Engineer: The site on our target, the cichlid S100 calcium binding protein beta, mixes greasy helical side chains with acidic ones. How does a nanobody cover the first without paying to strip water from the second?

The target sequence is MMTDLETSMATIIAVFQKYSEREGDKHKLKKGELKDLLHDELPDLMASVNDQAALDSLMESLDTDGDAECNFQEFMAFIATVTVCCHEFFKDEHE

The starting nanobody, numbered sequentially along its chain, is QVQLQESGGGLVQAGGSLRLSCAASGNILDLLLMGWYRQAPGKEREFVAAILIFGPTKYADSVKGRFTISRDNAKNTVYLQMNSLKPEDTAVYYCASDGEKYWGQGTQVTVSS

Folding the sequences together gives this model.
């Protein structure tokens, strides 16, 4: 039986694969696949990525190796960035 | 890289209302957490309110129940609705993003008695 943390990690991997396997290199996200992932999984964030220039900018910031696609390591860095932001927001709930 | 433009400040009588706006541009990863701070003359800048891209908000105790922060993600714009204003709310109000990393130029709010 998997722990909550193990389940969470498996879910992140499964979500990435669901979109990355659609076209081309099935282990990386193209801009269209990233857009689809955000639309279905992170709709509040997708609302702010409301044109091609915004999507291009997001992909560029994720694409650390310069291949114009988002690999799993880059996707995990994106997830970590969002998660840390949420954690910092809530850690002052003691008051 | 991140640009924040405040508007909506001005002079208002005590008990009145103002709505501040902050138009933001830049990479969405730098705009996930947005907030308002204020600085009165001779005082340190203080936290007013913050909002996550996902909706959760928080407020300084001094403004709870009077101020409401909101955001329109499609416009990348954050609002501060200020009601029941008091002279002690007089300050320059600053929009901030990414937990105080980026700042706008500020907008003056003056509450007369």
């Amino acid at each position: 039986m998997m722990t909550d943390l193990e389940t969470s990690m498996a879910t992140i991997i499964a979500v990435f694969q669901k979109y990355s396997e659609r076209e081309g290199d099935k282990h990386k996200l193209k801009k269209g696949e990233l857009k689809d992932l955000l639309h279905d999984e992170l709709p509040d964030l997708m609302a702010s990525v409301n044109d091609q220039a915004a999507l291009d900018s997001l992909m560029e910031s994720l694409d650390t190796d310069g291949d114009a696609e988002c690999n799993f390591q880059e996707f995990m860095a994106f997830i970590a960035t969002v998660t840390v932001c949420c954690h910092e927001f809530f850690k002052d709930e003691h008051e | 890289q991140v640009q924040l433009q405040e508007s909506g400040g001005g002079l208002v009588q005590a008990g009145g209302s103002l709505r501040l706006s902050c138009a933001a541009s830049g990479n969405i990863l730098d705009l996930l957490l947005m907030g308002w701070y204020r600085q009165a003359p001779g005082k340190e800048r203080e936290f007013v309110a913050a909002i996550l891209i996902f909706g959760p908000t928080k407020y300084a105790d001094s403004v709870k129940g009077r101020f409401t922060i909101s955001r329109d993600n499609a416009k990348n714009t954050v609002y501060l609705q200020m009601n029941s204003l008091k002279p002690e709310d007089t300050a320059v109000y600053y929009c901030a993003s990414d937990g105080e990393k980026y700042w706008g130029q500020g907008t003056q709010v003056t509450v007369s008695s």

Analyst: All structures and binding effects here are computational predictions, not measurements. Initially, the nanobody's CDR1 lies against target L45, L58, F78 and V82, while CDR2 reaches target L42, C86, F89 and F90. Each round is compared with the parent, the best design so far.

Engineer: What does F54K do?

Analyst: It is predicted to be very harmful. The binder's F54, in CDR2, rests against target L42, D44, V82 and C86, and with lysine no reliable complex emerges. Although D44 offers a countercharge, burying lysine among the other three is probably costly.

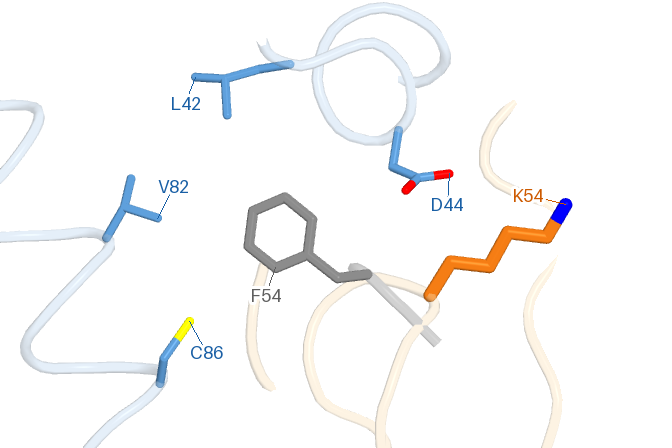
F54K overlaid on the parent's pose near target L42, D44, V82 and C86, with the old side chain gray, the new orange and target residues blue. Here and below, any dashes link polar atoms that lie close in one sampled model; the text counts only contacts that most of the models share.

Engineer: And L52S, in the same loop?

Analyst: The calculation strongly disfavors it. Leucine fits against target C86, F89 and F90, whereas the serine variant has no dependable pose. A small hydroxyl side chain would likely leave those rings poorly covered.

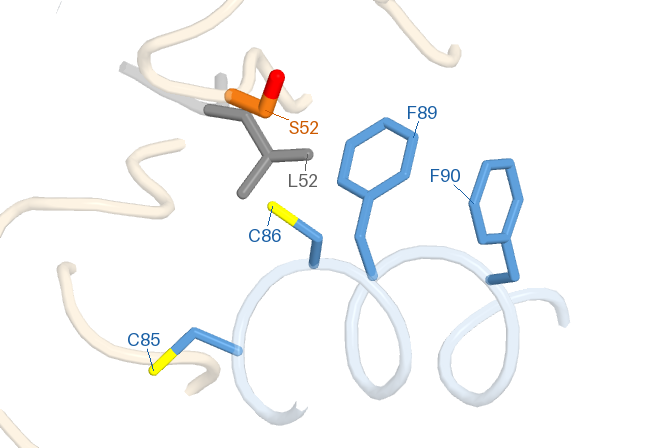
L52S beside target C85, C86, F89 and F90.

Engineer: What about F54L?

Analyst: It is predicted to bind much worse, and cannot be placed with confidence. Leucine keeps the greasiness, so the patch around target L42 and V82 seems also to need phenylalanine's size or flat shape.

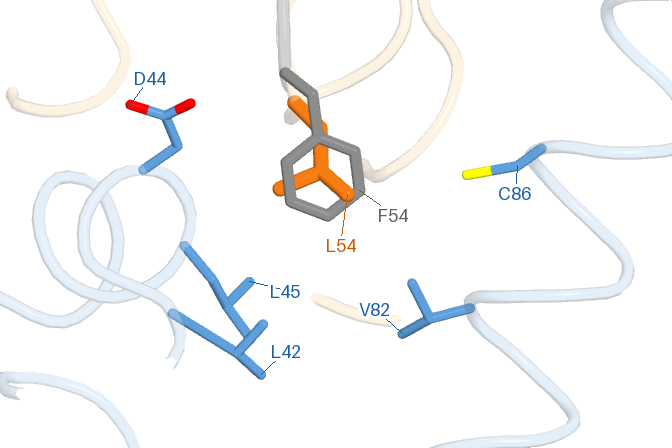
F54L with target L42, D44, L45, V82 and C86.

Engineer: How does A50F+D98G+E100Q fare?

Analyst: It is predicted to be beneficial and becomes the parent. In CDR2, A50 only grazes target F89, while F50 packs against it. In CDR3, position 98 makes no lasting contact either way, and Q100 newly brushes target E93 and E95. Binder L33 gains target E88, though CDR1 loses contacts with target L45, L58 and S61. Both the added ring and removing two negative charges near an acidic surface could help, but their shares are unknown.

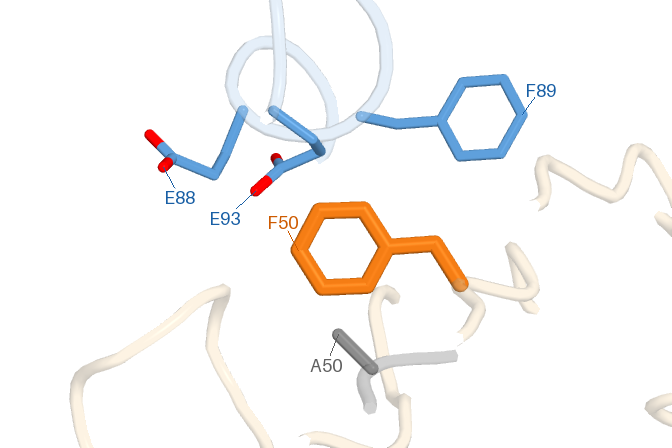
A50F with target E88, F89 and E93.

Engineer: Take F50L+L52Y+K58D.

Analyst: That is predicted to be highly deleterious, with no credible pose. All three original CDR2 residues touch target F89, and K58 also hydrogen-bonds to its backbone. Aspartate cannot donate that bond and brings negative charge toward acidic neighbors, but either other change could also be responsible.

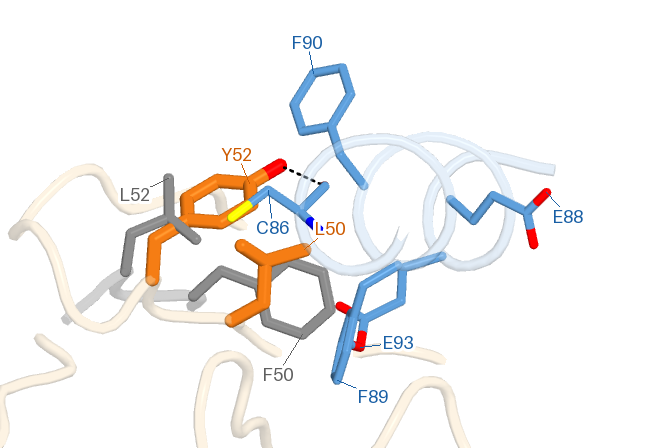
L52Y and F50L near target C86, E88, F89, F90 and E93.

Engineer: What happens with L33I+P56A?

Analyst: The pair is strongly disfavored by the calculation. In CDR1, I33 keeps leucine's contacts with target E88 and F89 and adds C85 and C86. In CDR2, A56 scarcely reaches F89, which proline lay against. Losing proline's packing and rigidity may outweigh the additions, or isoleucine may fit awkwardly.

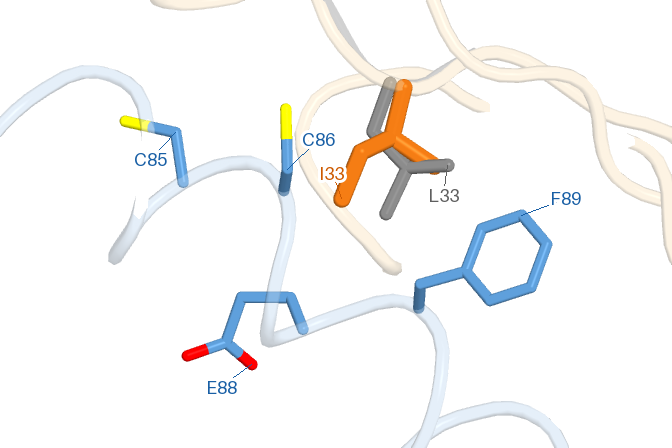
L33I alongside target C85, C86, E88 and F89.

Engineer: And L52F+Q100R?

Analyst: This variant is predicted to bind far worse. The pose shifts, and binder position 52 trades target C86, F89 and F90 for L45 and C85. R100 only skims target E88, and CDR1's contacts rearrange. The ring may be too bulky for leucine's place, though arginine's part cannot be separated.

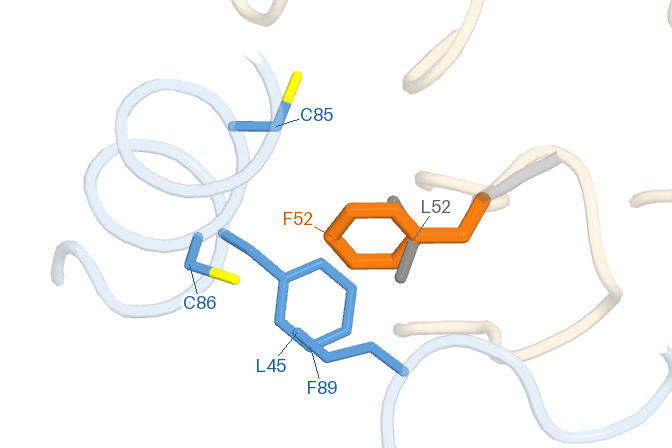
L52F with target L45, C85, C86 and F89, the parent overlaid on the new pose.

Engineer: What comes of L33P+K58R+G99N?

Analyst: Together they are predicted to be very harmful. P33 retains target F89 but loses E88. R58 gives up lysine's packing and backbone bond at target F89, instead touching F90 and forming a salt bridge with E93. In CDR3, N99 meets target E88 and hydrogen-bonds to D92. These polar gains apparently fail to offset the losses, or possible backbone strain from proline.

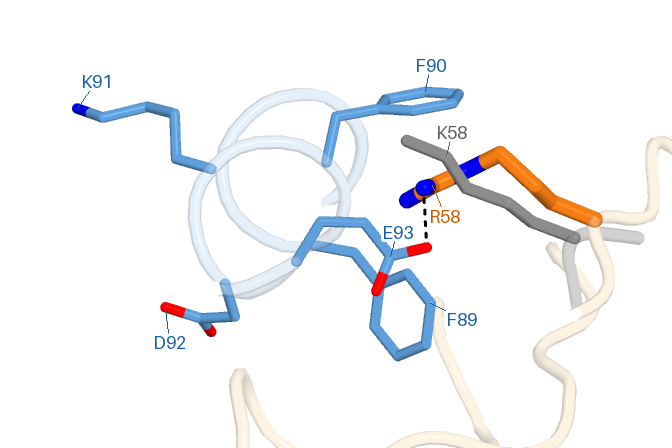
K58R near target F89, F90, K91, D92 and E93.

Engineer: How about L29M+G99Q?

Analyst: The calculation disfavors it. In CDR1, M29 settles onto target F78, T81 and V82, which leucine only grazes. Q99 goes beyond glycine's faint touch on target E88, packing there and hydrogen-bonding to the V84 backbone. These added contacts do not explain the decline.

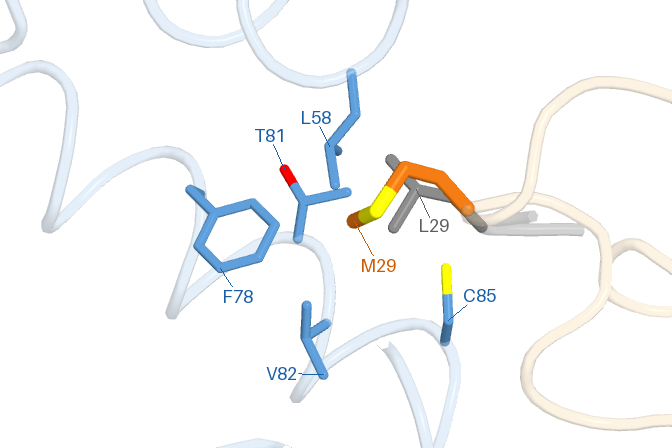
L29M with target L58, F78, T81, V82 and C85.

Engineer: What does L33F give?

Analyst: It is predicted to be severely deleterious. Leucine sits against target E88 and F89, and phenylalanine yields no trustworthy complex, suggesting too little room for a ring.

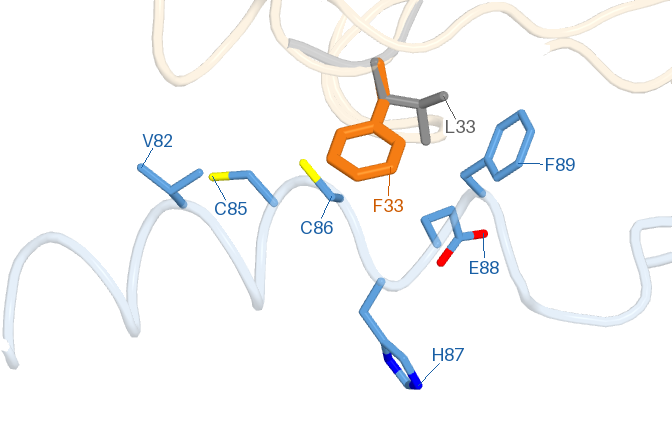
L33F overlaid on the parent's pose beside target V82, C85, C86, H87, E88 and F89.

Engineer: And L52F+F54L+P56V?

Analyst: That combination is predicted to bind much worse, and its placement is uncertain. It alters the CDR2 residues covering target L42, C86, F89 and F90. F54L was damaging alone and might suffice, so this says little about valine.

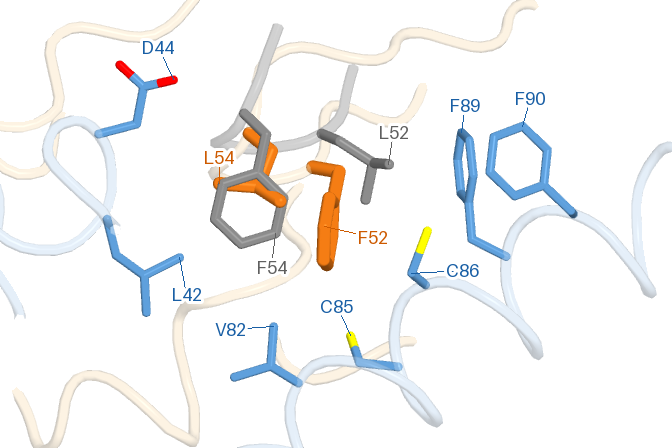
L52F and F54L among target L42, D44, V82, C85, C86, F89 and F90.

Engineer: What about I53V?

Analyst: It is predicted to be neutral, so the parent stays. The shorter CDR2 side chain keeps target D44 but loses L45, and framework N73 drops a backbone hydrogen bond to target S48. Isoleucine's extra carbon seems dispensable.

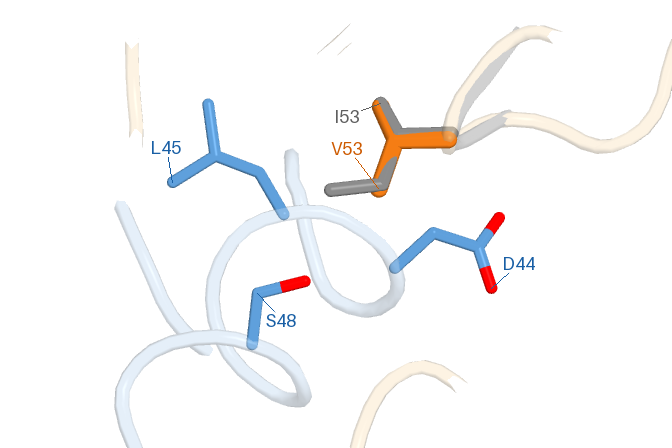
I53V beside target D44, L45 and S48.

Engineer: And L29Y+I53V?

Analyst: The pair is predicted to be helpful and is carried forward. Where leucine made glancing contact, Y29 packs against target F78, T81, V82 and S61, and hydrogen-bonds to S61. V53 again keeps only target D44. Binder I28 gains target V49, while N73 and N76 lose hydrogen bonds to target S48. Since I53V alone was neutral, tyrosine probably supplies the gain, its ring covering greasy surface and its hydroxyl finding a partner.

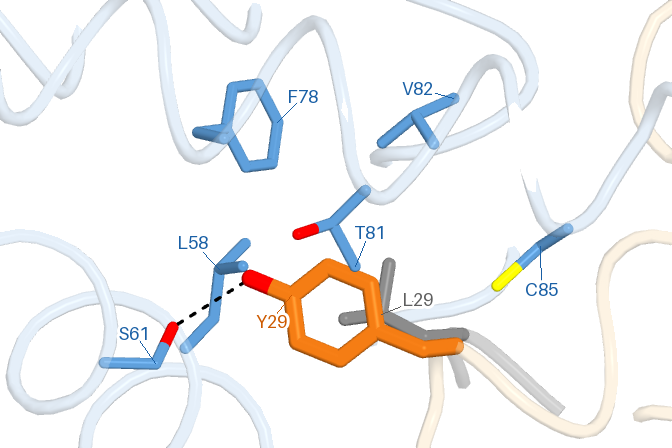
L29Y with target L58, S61, F78, T81, V82 and C85.

Engineer: What does L32I do?

Analyst: The calculation favors it, making this the parent. This CDR1 position keeps target L45 and V82 and swaps C86 for C85. Meanwhile binder V53 gains target L45, and F54 gains C86. Branching nearer the backbone may let the two loops seat better together.

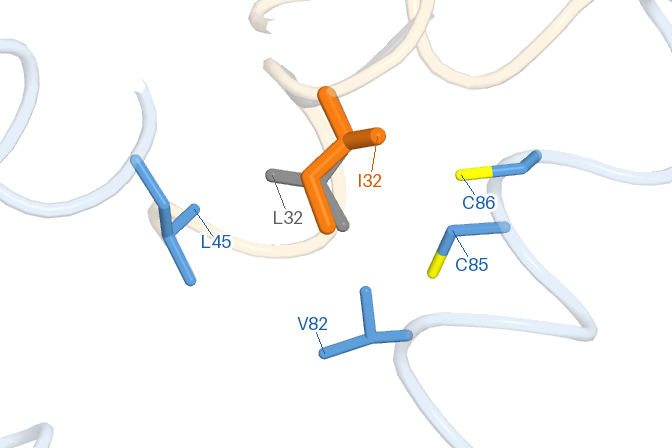
L32I against target L45, V82, C85 and C86.

Engineer: How does V53L compare?

Analyst: It is predicted to bind worse. Leucine adds target D44 to valine's L45 contact, and binder I28 gains target S48. However, binder I28, I32 and F50 lose target L58, L45 and E88, respectively. Leucine's shape may nudge neighbors aside, unlike the beta-branched valine and isoleucine.

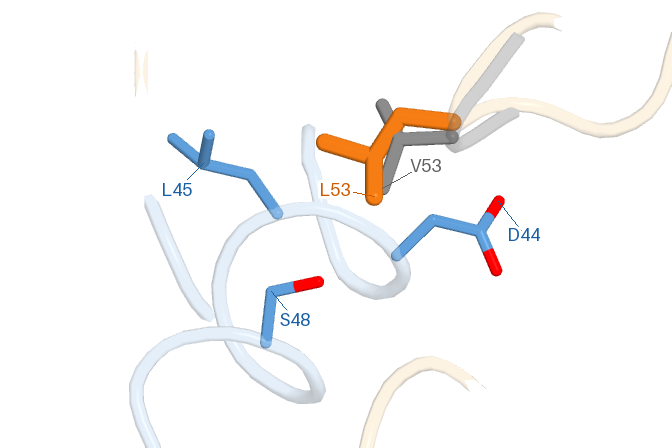
V53L near target D44, L45 and S48.

Engineer: And F54E?

Analyst: It is predicted to be very harmful, leaving no convincing pose. Glutamate would put a charge where the ring covers target L42, V82 and C86, and D44 may repel it too.

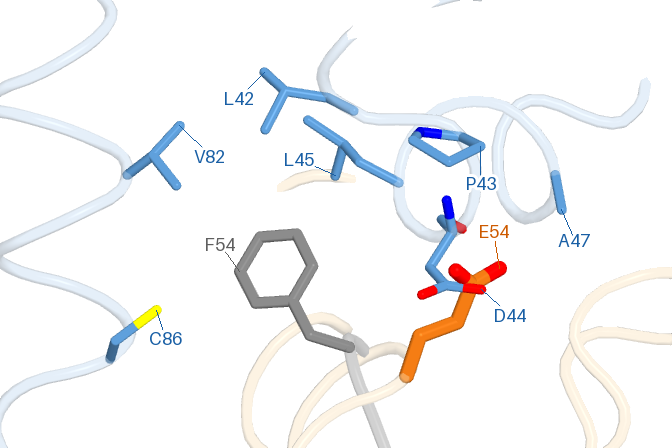
F54E overlaid on the parent's pose with target L42, P43, D44, L45, A47, V82 and C86.

Engineer: Which design is best overall?

Analyst: The one carrying L29Y+L32I+A50F+I53V+D98G+E100Q. It is predicted to bind far better than the start, with a confidently modelled interface.

Its sequence is QVQLQESGGGLVQAGGSLRLSCAASGNIYDLILMGWYRQAPGKEREFVAFILVFGPTKYADSVKGRFTISRDNAKNTVYLQMNSLKPEDTAVYYCASGGQKYWGQGTQVTVSS

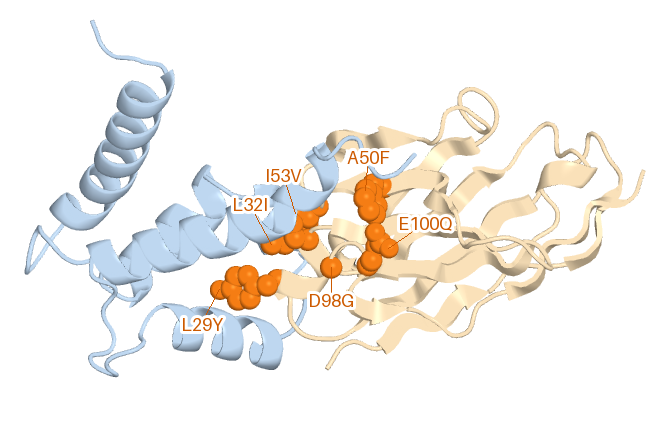
The final complex, with the target pale blue, the binder pale orange and side chains differing from the start as orange spheres.

Engineer: So what does this target want from a binder?

Analyst: The predictions favor closely fitted hydrophobic side chains in CDR1 and CDR2. Binder F54 covers target L42, V82 and C86, and neither charge nor leucine replaces it. Binder L33, F50, L52, P56 and K58 surround target F89, with lysine also bonding to the backbone, though support for 50, 56 and 58 comes only from combined changes. Position 29 suits an aromatic ring with a hydroxyl for target S61. Positions 32 and 53 suit beta-branched residues against target L45, while framework N73, A74 and N76 supply hydrogen bonds nearby.

The calculations argue against a small polar residue at 52, a ring at 33 and, less certainly, a ring at 52. They also caution against trusting extra contacts alone, since several variants gain some and are still predicted to bind worse.